# A nanobody against the strand and loop surface of TsaE

The surface that this nanobody covers on TsaE, a bacterial tRNA threonylcarbamoyladenosine biosynthesis protein, consists of a short β-strand and the loops and helical segments around it. It mixes aromatic and aliphatic side chains with charged ones. All structures and binding effects described here are model predictions, and experiments might show something different.

Target sequence: MDSFDVTSTGPEETGRIASILAESLRAGDVILLRGALAAGKTTFVKGVAAALGSVDTVTSPTYMLAQFYRSESAPILHMDAYRLTGVAEYRDLGLEDYLADSITLIEWGEKLADDFPCHLTIDFRAGAADPDHRTLSFASSCDRWISILPLLRAGVTLEVA

Starting nanobody sequence: EVQLVESGGGVVQPGGSLRLSCAASGFTISDYAMYWYRQAAGIERELIASILWNGLTFYVDSVKGRFTISRDNSENTMYLQMNSLRAEDTGLYYCAKEKGGVAIVGPGPEEYAYWGQGTLVTVSS

Structure prediction before any mutation:
Amino acid sequence: MDSFDVTSTGPEETGRIASILAESLRAGDVILLRGALAAGKTTFVKGVAAALGSVDTVTSPTYMLAQFYRSESAPILHMDAYRLTGVAEYRDLGLEDYLADSITLIEWGEKLADDFPCHLTIDFRAGAADPDHRTLSFASSCDRWISILPLLRAGVTLEVA
Amino acid sequence: EVQLVESGGGVVQPGGSLRLSCAASGFTISDYAMYWYRQAAGIERELIASILWNGLTFYVDSVKGRFTISRDNSENTMYLQMNSLRAEDTGLYYCAKEKGGVAIVGPGPEEYAYWGQGTLVTVSS
Repeated sequence: MDSFDVTSTGPEETGRIASILAESLRAGDVILLRGALAAGKTTFVKGVAAALGSVDTVTSPTYMLAQFYRSESAPILHMDAYRLTGVAEYRDLGLEDYLADSITLIEWGEKLADDFPCHLTIDFRAGAADPDHRTLSFASSCDRWISILPLLRAGVTLEVA
Repeated sequence: EVQLVESGGGVVQPGGSLRLSCAASGFTISDYAMYWYRQAAGIERELIASILWNGLTFYVDSVKGRFTISRDNSENTMYLQMNSLRAEDTGLYYCAKEKGGVAIVGPGPEEYAYWGQGTLVTVSS
């Protein structure tokens, strides 16, 4: 398990962090987004979509459960697992055939983690000193993400580059 | 302007078949996700089938295996082939175009789609 934290001072910084991660994304990637309502999860997805050249409107998929966005790379599959009762209901959606060809981001996705043996988790927490700040904690035990996390950390640290 | 015109509805006996058509104008049908919805009397519209820009299709369980969504890009037309029709399939069938973001599961909010006027399918013995 490798992990690191970064502080976001607002939606613009969340978007910048998302755009840096997007440089390493490819088809088959699964990212699970955890955090309270309004913690910045959908803002992060907007940042990834924009960095990958999507022209689609990114909205919270809580009611719709799953949405696809076009991109210059692989299609983006954006899901919200909040209303799912568990893995069985997820499997009934029939989305497994599309995962290999998509970049998949799942809000509230921690309940599905066992179905994604190689995933990145991003945990969005309110800042202790400033409630408008967020701490984004990146964690994975998968070899792909363990090799990527140092690159992401370096990219986030080089703000002027 | 986006326009969608449904046709092919009618009265059919249980077990019968119908093919619905959705002629599109004002956009290229293959560039977008397209949907079929149905509305029974006294019930909200439900999404029953989708075809995405890349050709992927989705169906709700109640029609899976009986209905087939397809499109003919040269005619800018989407189709719904309905086989083994049942009385509960009776309703008004709408085609819809995505408006920004693609719903593939769950009831889609109407603000994410442009709609046609609907074509009536009646399945009665």

Residues are numbered sequentially along each chain, without an antibody numbering scheme. Each design mutates the best sequence so far, called the reference, and is compared with it. The first reference is the starting nanobody, which cannot be placed reliably on the target.

## The CDR2 and CDR3 face

The first design introduces A103D and P107L into CDR3, where the original residues have no dependable contacts to describe. This variant is predicted to lose affinity. It also lacks a defined binding mode, so contacts cannot explain the loss, and the starting sequence remains the reference.

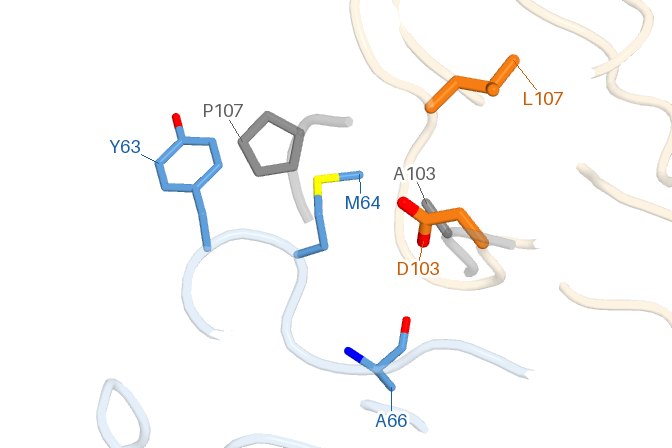
A103D and P107L near target Y63, M64 and A66, with old side chains in gray, new ones in orange and target residues in blue. Each close-up shows one of several predicted models, with close polar atoms joined by dashes; the text follows the consensus of the predictions, so the two can differ.

The next design pairs F58I in CDR2 with V105I in CDR3, again without established contacts for the old residues. Following these mutations, the target is expected to be bound better than by the reference, and both are carried forward. A defined complex emerges in which binder I58 rests against target F68 and Y98. Binder I105 touches target A66, F68 and L95, and its backbone hydrogen-bonds to that of A66. The isoleucines plausibly fit a shared hydrophobic patch, although their contributions cannot be separated.

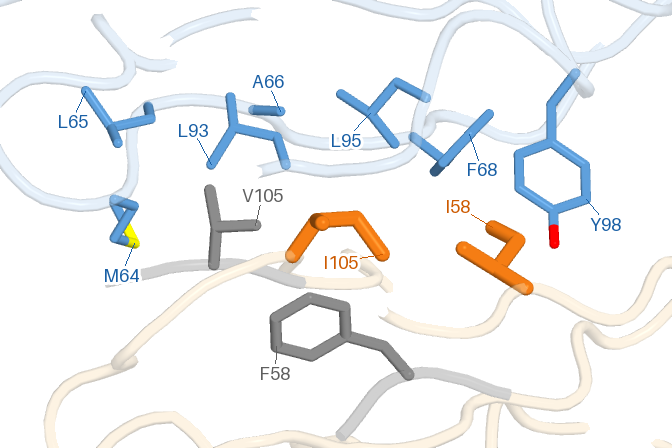
F58I and V105I with target A66, F68, L95, Y98 and their neighbours.

## The target strand and its flanking loops

E98Y and I104S together replace a binder glutamate that forms a salt bridge with target R70 and an isoleucine that lies against target M64. According to the structural model, the pair decreases binding, and it is discarded. The nanobody no longer has a reliable position. Loss of the charge pair, loss of nonpolar contact with the methionine, or both could be responsible.

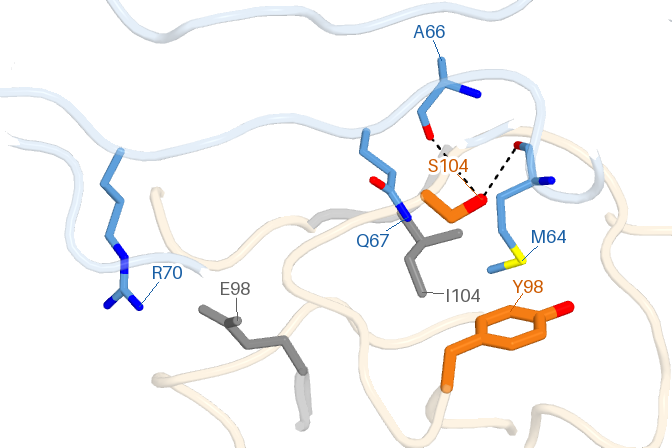
E98Y and I104S with target M64, A66, Q67 and R70.

Y59F and Y112R alter two binder tyrosines: Y59 hydrogen-bonds through its backbone to target Y98, and Y112 contacts target M64. The variant loses predicted affinity and is set aside, its orientation on the target uncertain. Phenylalanine could retain a backbone bond, which casts suspicion on the charge introduced beside the methionine, but neither mutation is tested alone.

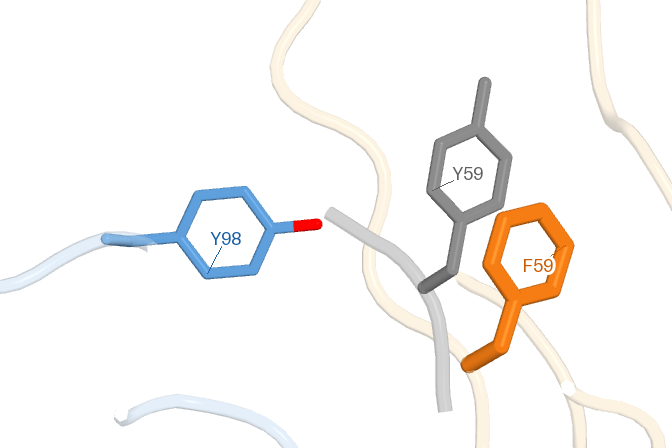
Y59F beside target Y98.

W53P replaces a CDR2 tryptophan that lies across target F68, Y69 and R70. With this mutation, the target is expected to be bound far worse than by the reference, so W53 stays. No convincing complex remains. Proline removes a broad aromatic surface and restricts the backbone, so it probably costs direct contact and may also distort the loop.

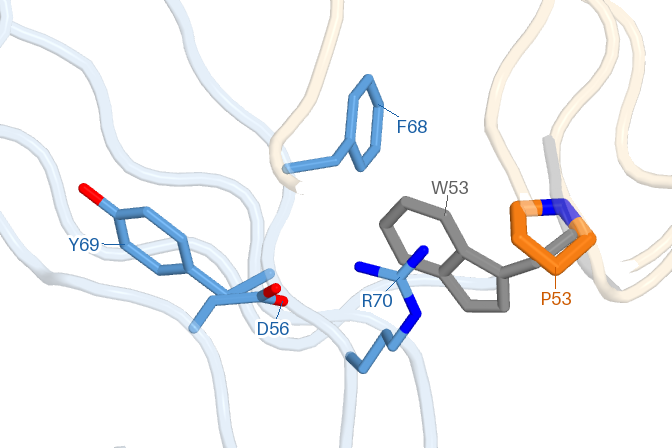
W53P, laid onto the reference pose, with target D56, F68, Y69 and R70.

## CDR3 beside target Y63 and M64

G106V adds a branched side chain where the binder's glycine only grazes target M64. In the model, this decreases binding, and the glycine is retained. The variant cannot be positioned with confidence. Valine may crowd the interface or disfavor a backbone conformation that glycine adopts easily.

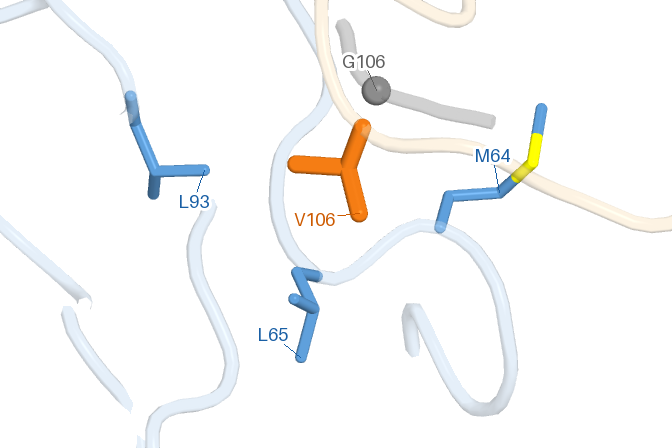
G106V with target M64, L65 and L93.

I104M exchanges the binder isoleucine resting on target M64 for a longer, more flexible side chain. The variant is predicted to keep about the same affinity, and the reference is unchanged. Binder M104 still contacts target M64, while binder P109 gains a contact with target Y63. Position 104 appears to accept either nonpolar shape.

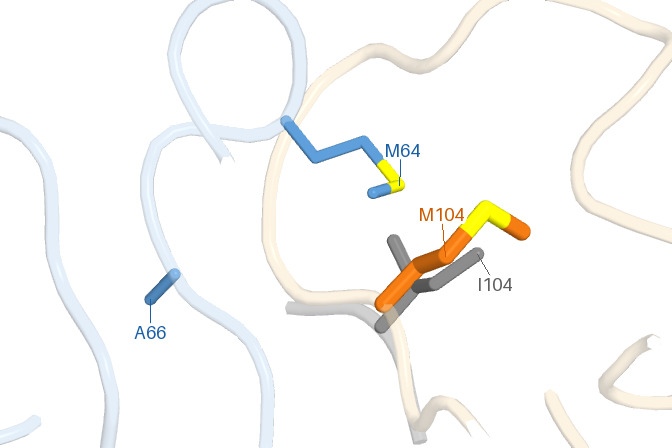
I104M with target M64 and A66.

P107R and G108M change adjacent CDR3 residues, neither of which touches the target consistently. After these mutations, the target is predicted to be bound better, and the design becomes the reference. Binder R107 lies along target Y63, M64 and L65, makes a backbone-to-backbone hydrogen bond with M64, and forms a salt bridge with target E89. Binder M108 finds no lasting partner. Elsewhere, binder P109 meets target Y63, and the salt bridge from binder E98 to target R70 disappears, suggesting that it is dispensable. The contacts point to position 107, where replacing proline frees a backbone NH, but an effect of M108 on loop shape cannot be excluded.

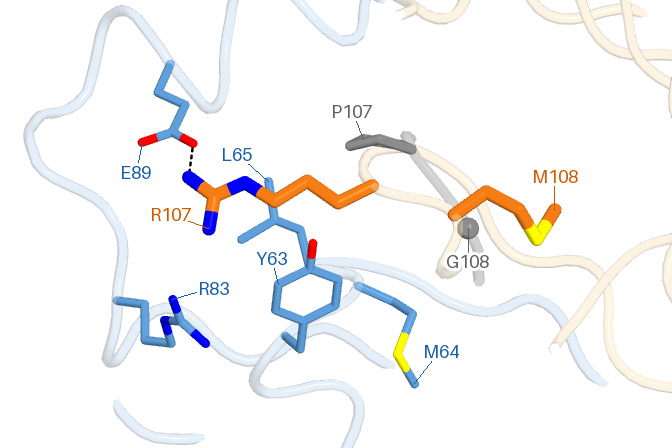
P107R and G108M with target Y63, M64, L65, R83 and E89.

R107F puts an aromatic ring in place of the arginine that spans target Y63 to L65 and pairs with E89. According to the structural model, binding is essentially unaffected, and R107 remains in the reference. The phenylalanine only brushes target Y63 and M64. Binder D61 gains contact with target D92, while binder I58 loses target L95 and binder K64 loses its hydrogen bond to the backbone of target G94. The E89 salt bridge therefore seems unnecessary, and the earlier gain may owe more to the altered loop backbone than to charge.

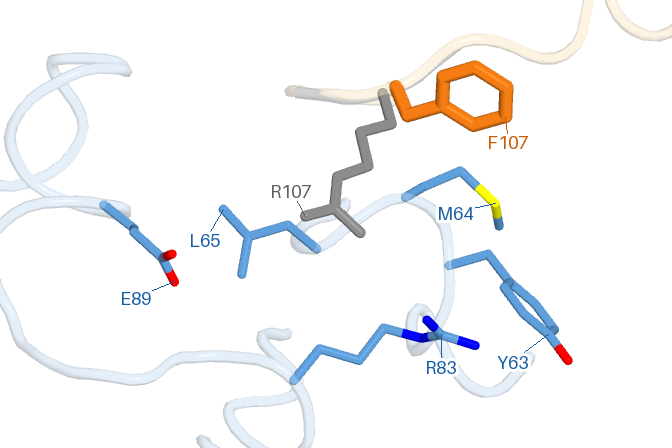
R107F with target Y63, M64, L65 and E89.

## The patch around target F68 and Y98, and its margins

L52G and I105L affect two binder residues that touch target F68; I105 also contacts target L95 and bonds to the backbone of A66. This variant suffers a large loss of predicted affinity and is dropped. Its binding mode is unresolved. Glycine may leave a cavity beside the target ring, and leucine may support an extended backbone less well than β-branched isoleucine, but the loss cannot be assigned to either alone.

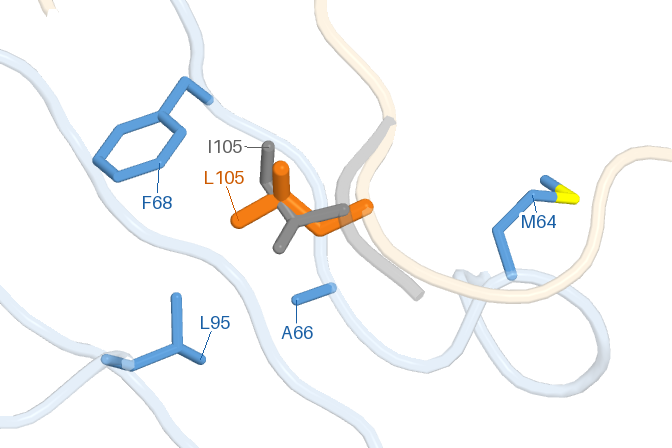
I105L with target M64, A66, F68 and L95.

L56W enlarges a CDR2 residue that sits against target F68 and Y98. Following this mutation, the target is expected to be bound far better than by the reference, and W56 is carried forward. The tryptophan keeps the leucine's partners and also reaches target P75 and D101. Binder I58 gains contact with target G94, whose backbone loses its hydrogen bond to binder K64. The broad indole probably covers a part of the surface that leucine is too small to fill.

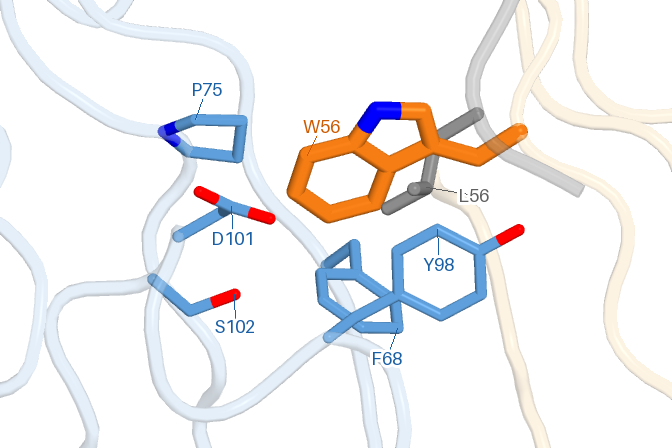
L56W with target F68, P75, Y98, D101 and S102.

Y59L is next combined with R107F. In the reference, binder Y59 lightly touches target L93 and G94, and binder R107 engages target Y63 to L65 and E89. The modelled binding is about the same, so neither mutation is adopted. Binder L59 stays marginal, while F107 contacts target Y63 and keeps the backbone bond to M64. Binder V60 and D61 gain contacts with target L93 and D92, whereas binder I58, G101 and V102 lose theirs with target L95, R70 and Y69, respectively. Both mutated positions seem tolerant, though opposing effects could cancel.

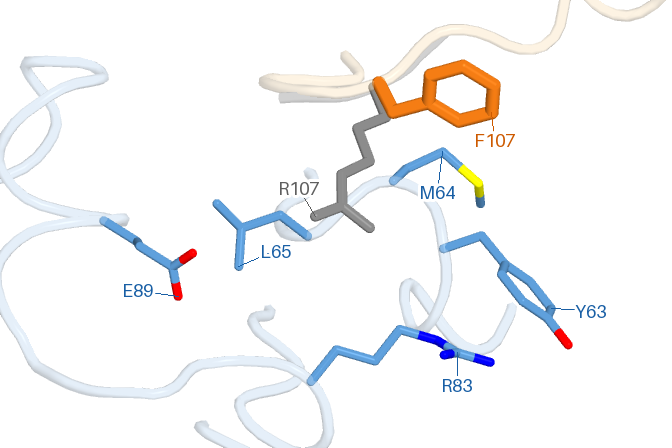
R107F beside target Y63, M64, L65, R83 and E89.

W56N substitutes a small polar residue for the tryptophan that spans target F68, P75, Y98 and D101. The variant is predicted to lose much of its affinity and is rejected. Binder N56 touches only target Y98. Together with the comparison to leucine, this suggests that the position rewards a large, mostly nonpolar surface.

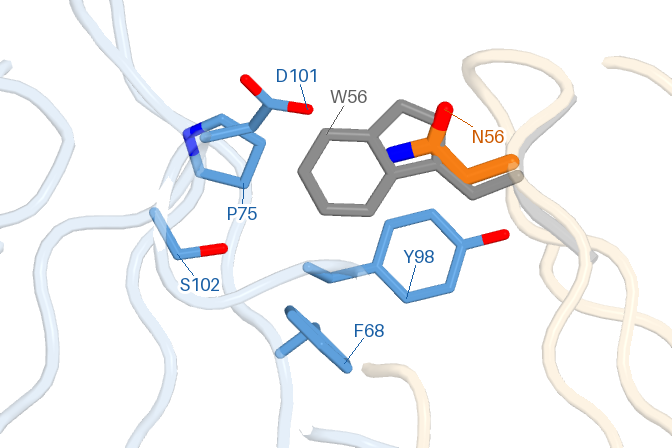
W56N with target F68, P75, Y98 and D101.

T57D places a carboxylate on a CDR2 residue whose backbone hydrogen-bonds to target Y98. The target is expected to be bound about as well as by the reference, which keeps its threonine. Binder D57 preserves the backbone bond and adds a side-chain hydrogen bond to the same tyrosine. That bond may merely repay the cost of removing water from a charged group.

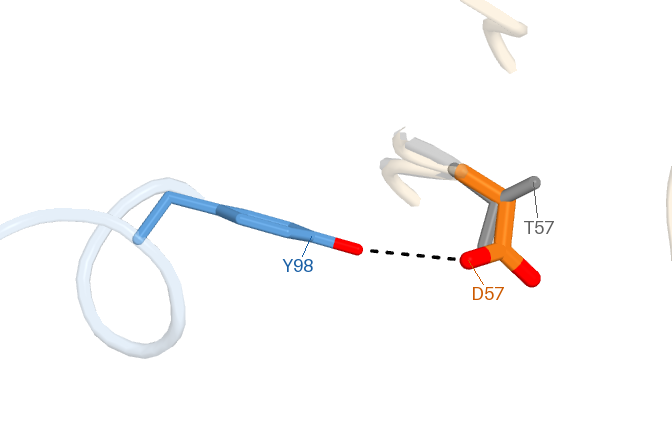
Binder mutation T57D beside target Y98.

W56L and I105V restore two starting residues. Binder W56 covers target F68, P75, Y98 and D101, while I105 touches target F68 and L95 and bonds to the A66 backbone. According to the structural model, the pair greatly decreases binding, and the reference stands. Binder L56 reaches only target Y98, and V105 keeps its backbone bond and target F68 but loses L95. Binder I58 also parts from target G94, and binder D61 loses its backbone bond to target D92. The earlier comparison of leucine with tryptophan at position 56 could account for the result, so the cost of valine remains uncertain.

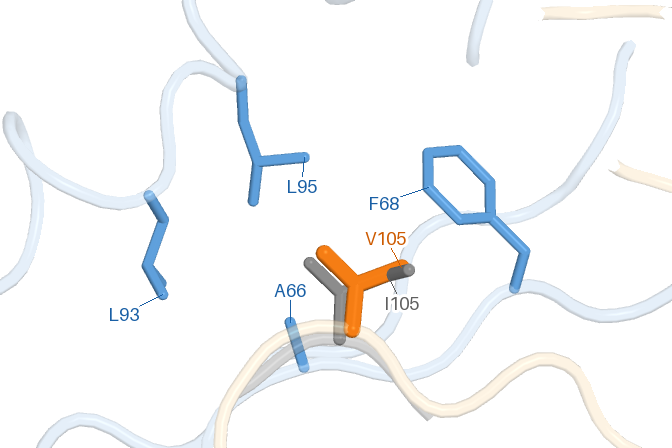
I105V with target A66, F68, L93 and L95.

W53K and V102H replace the binder tryptophan lying over target F68, Y69 and R70 and the valine touching target D56, Q67 and Y69. The variant's predicted affinity falls sharply, and it is not kept. No trustworthy arrangement of the complex is found. Lysine lacks the flat ring and would bring positive charge near target R70, while histidine may fit poorly in the valine's place. The result agrees with W53P, although it isolates neither mutation.

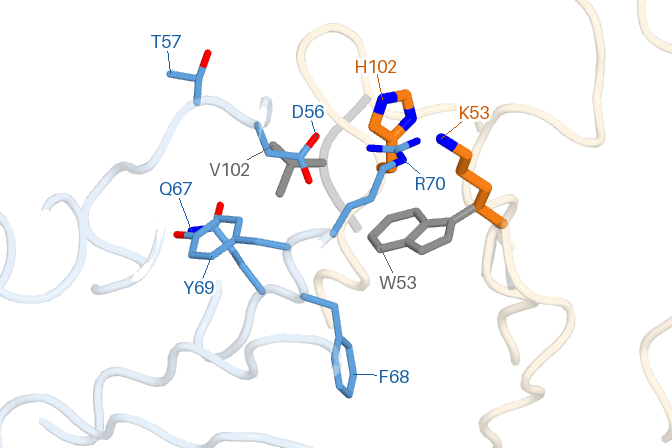
W53K and V102H, laid onto the reference pose, with target D56, Q67, F68, Y69 and R70.

## The interface as a whole

The best design is the one produced by L56W, which also carries F58I, V105I, P107R and G108M. It is predicted to bind far better than the starting nanobody, through a confidently modelled interface.

Final nanobody sequence: EVQLVESGGGVVQPGGSLRLSCAASGFTISDYAMYWYRQAAGIERELIASILWNGWTIYVDSVKGRFTISRDNSENTMYLQMNSLRAEDTGLYYCAKEKGGVAIIGRMPEEYAYWGQGTLVTVSS

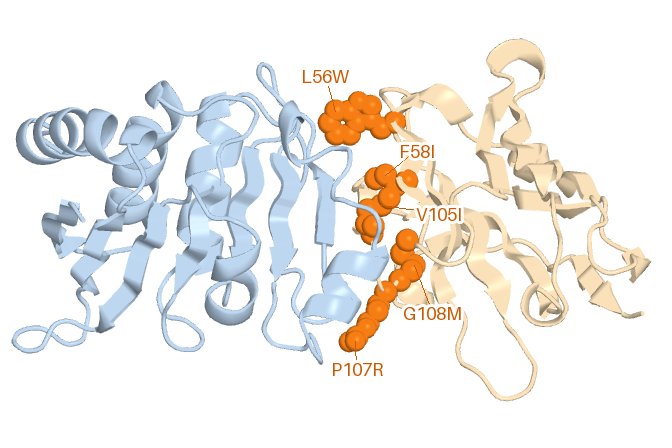
The final complex, with the target in pale blue, the binder in pale orange and the side chains that differ from the start as orange spheres.

The predictions favor a binder that surrounds target F68 and the adjoining L95 and Y98 with hydrophobic side chains. The clearest preferences are for tryptophan at binder positions 56 and 53. Aliphatic L52, I58 and I105 complete this cluster, though the evidence for them comes from paired mutations.

In CDR3, the favored arrangement pairs the backbones of binder A103 and I105 with target F68 and A66, keeps a nonpolar residue at 104 against target M64, and retains glycine at 106. Binder V102 and Y112 add contacts on either side and are best preserved, again on paired evidence. Position 107 accepts arginine or phenylalanine alongside M108.

The predictions disfavor shrinking either tryptophan, adding bulk at 106, and replacing hydrophobic contacts with small or polar residues. An extra side-chain hydrogen bond at 57 or a salt bridge at 107 brings little computed benefit compared with fuller coverage of the target's aromatic patch.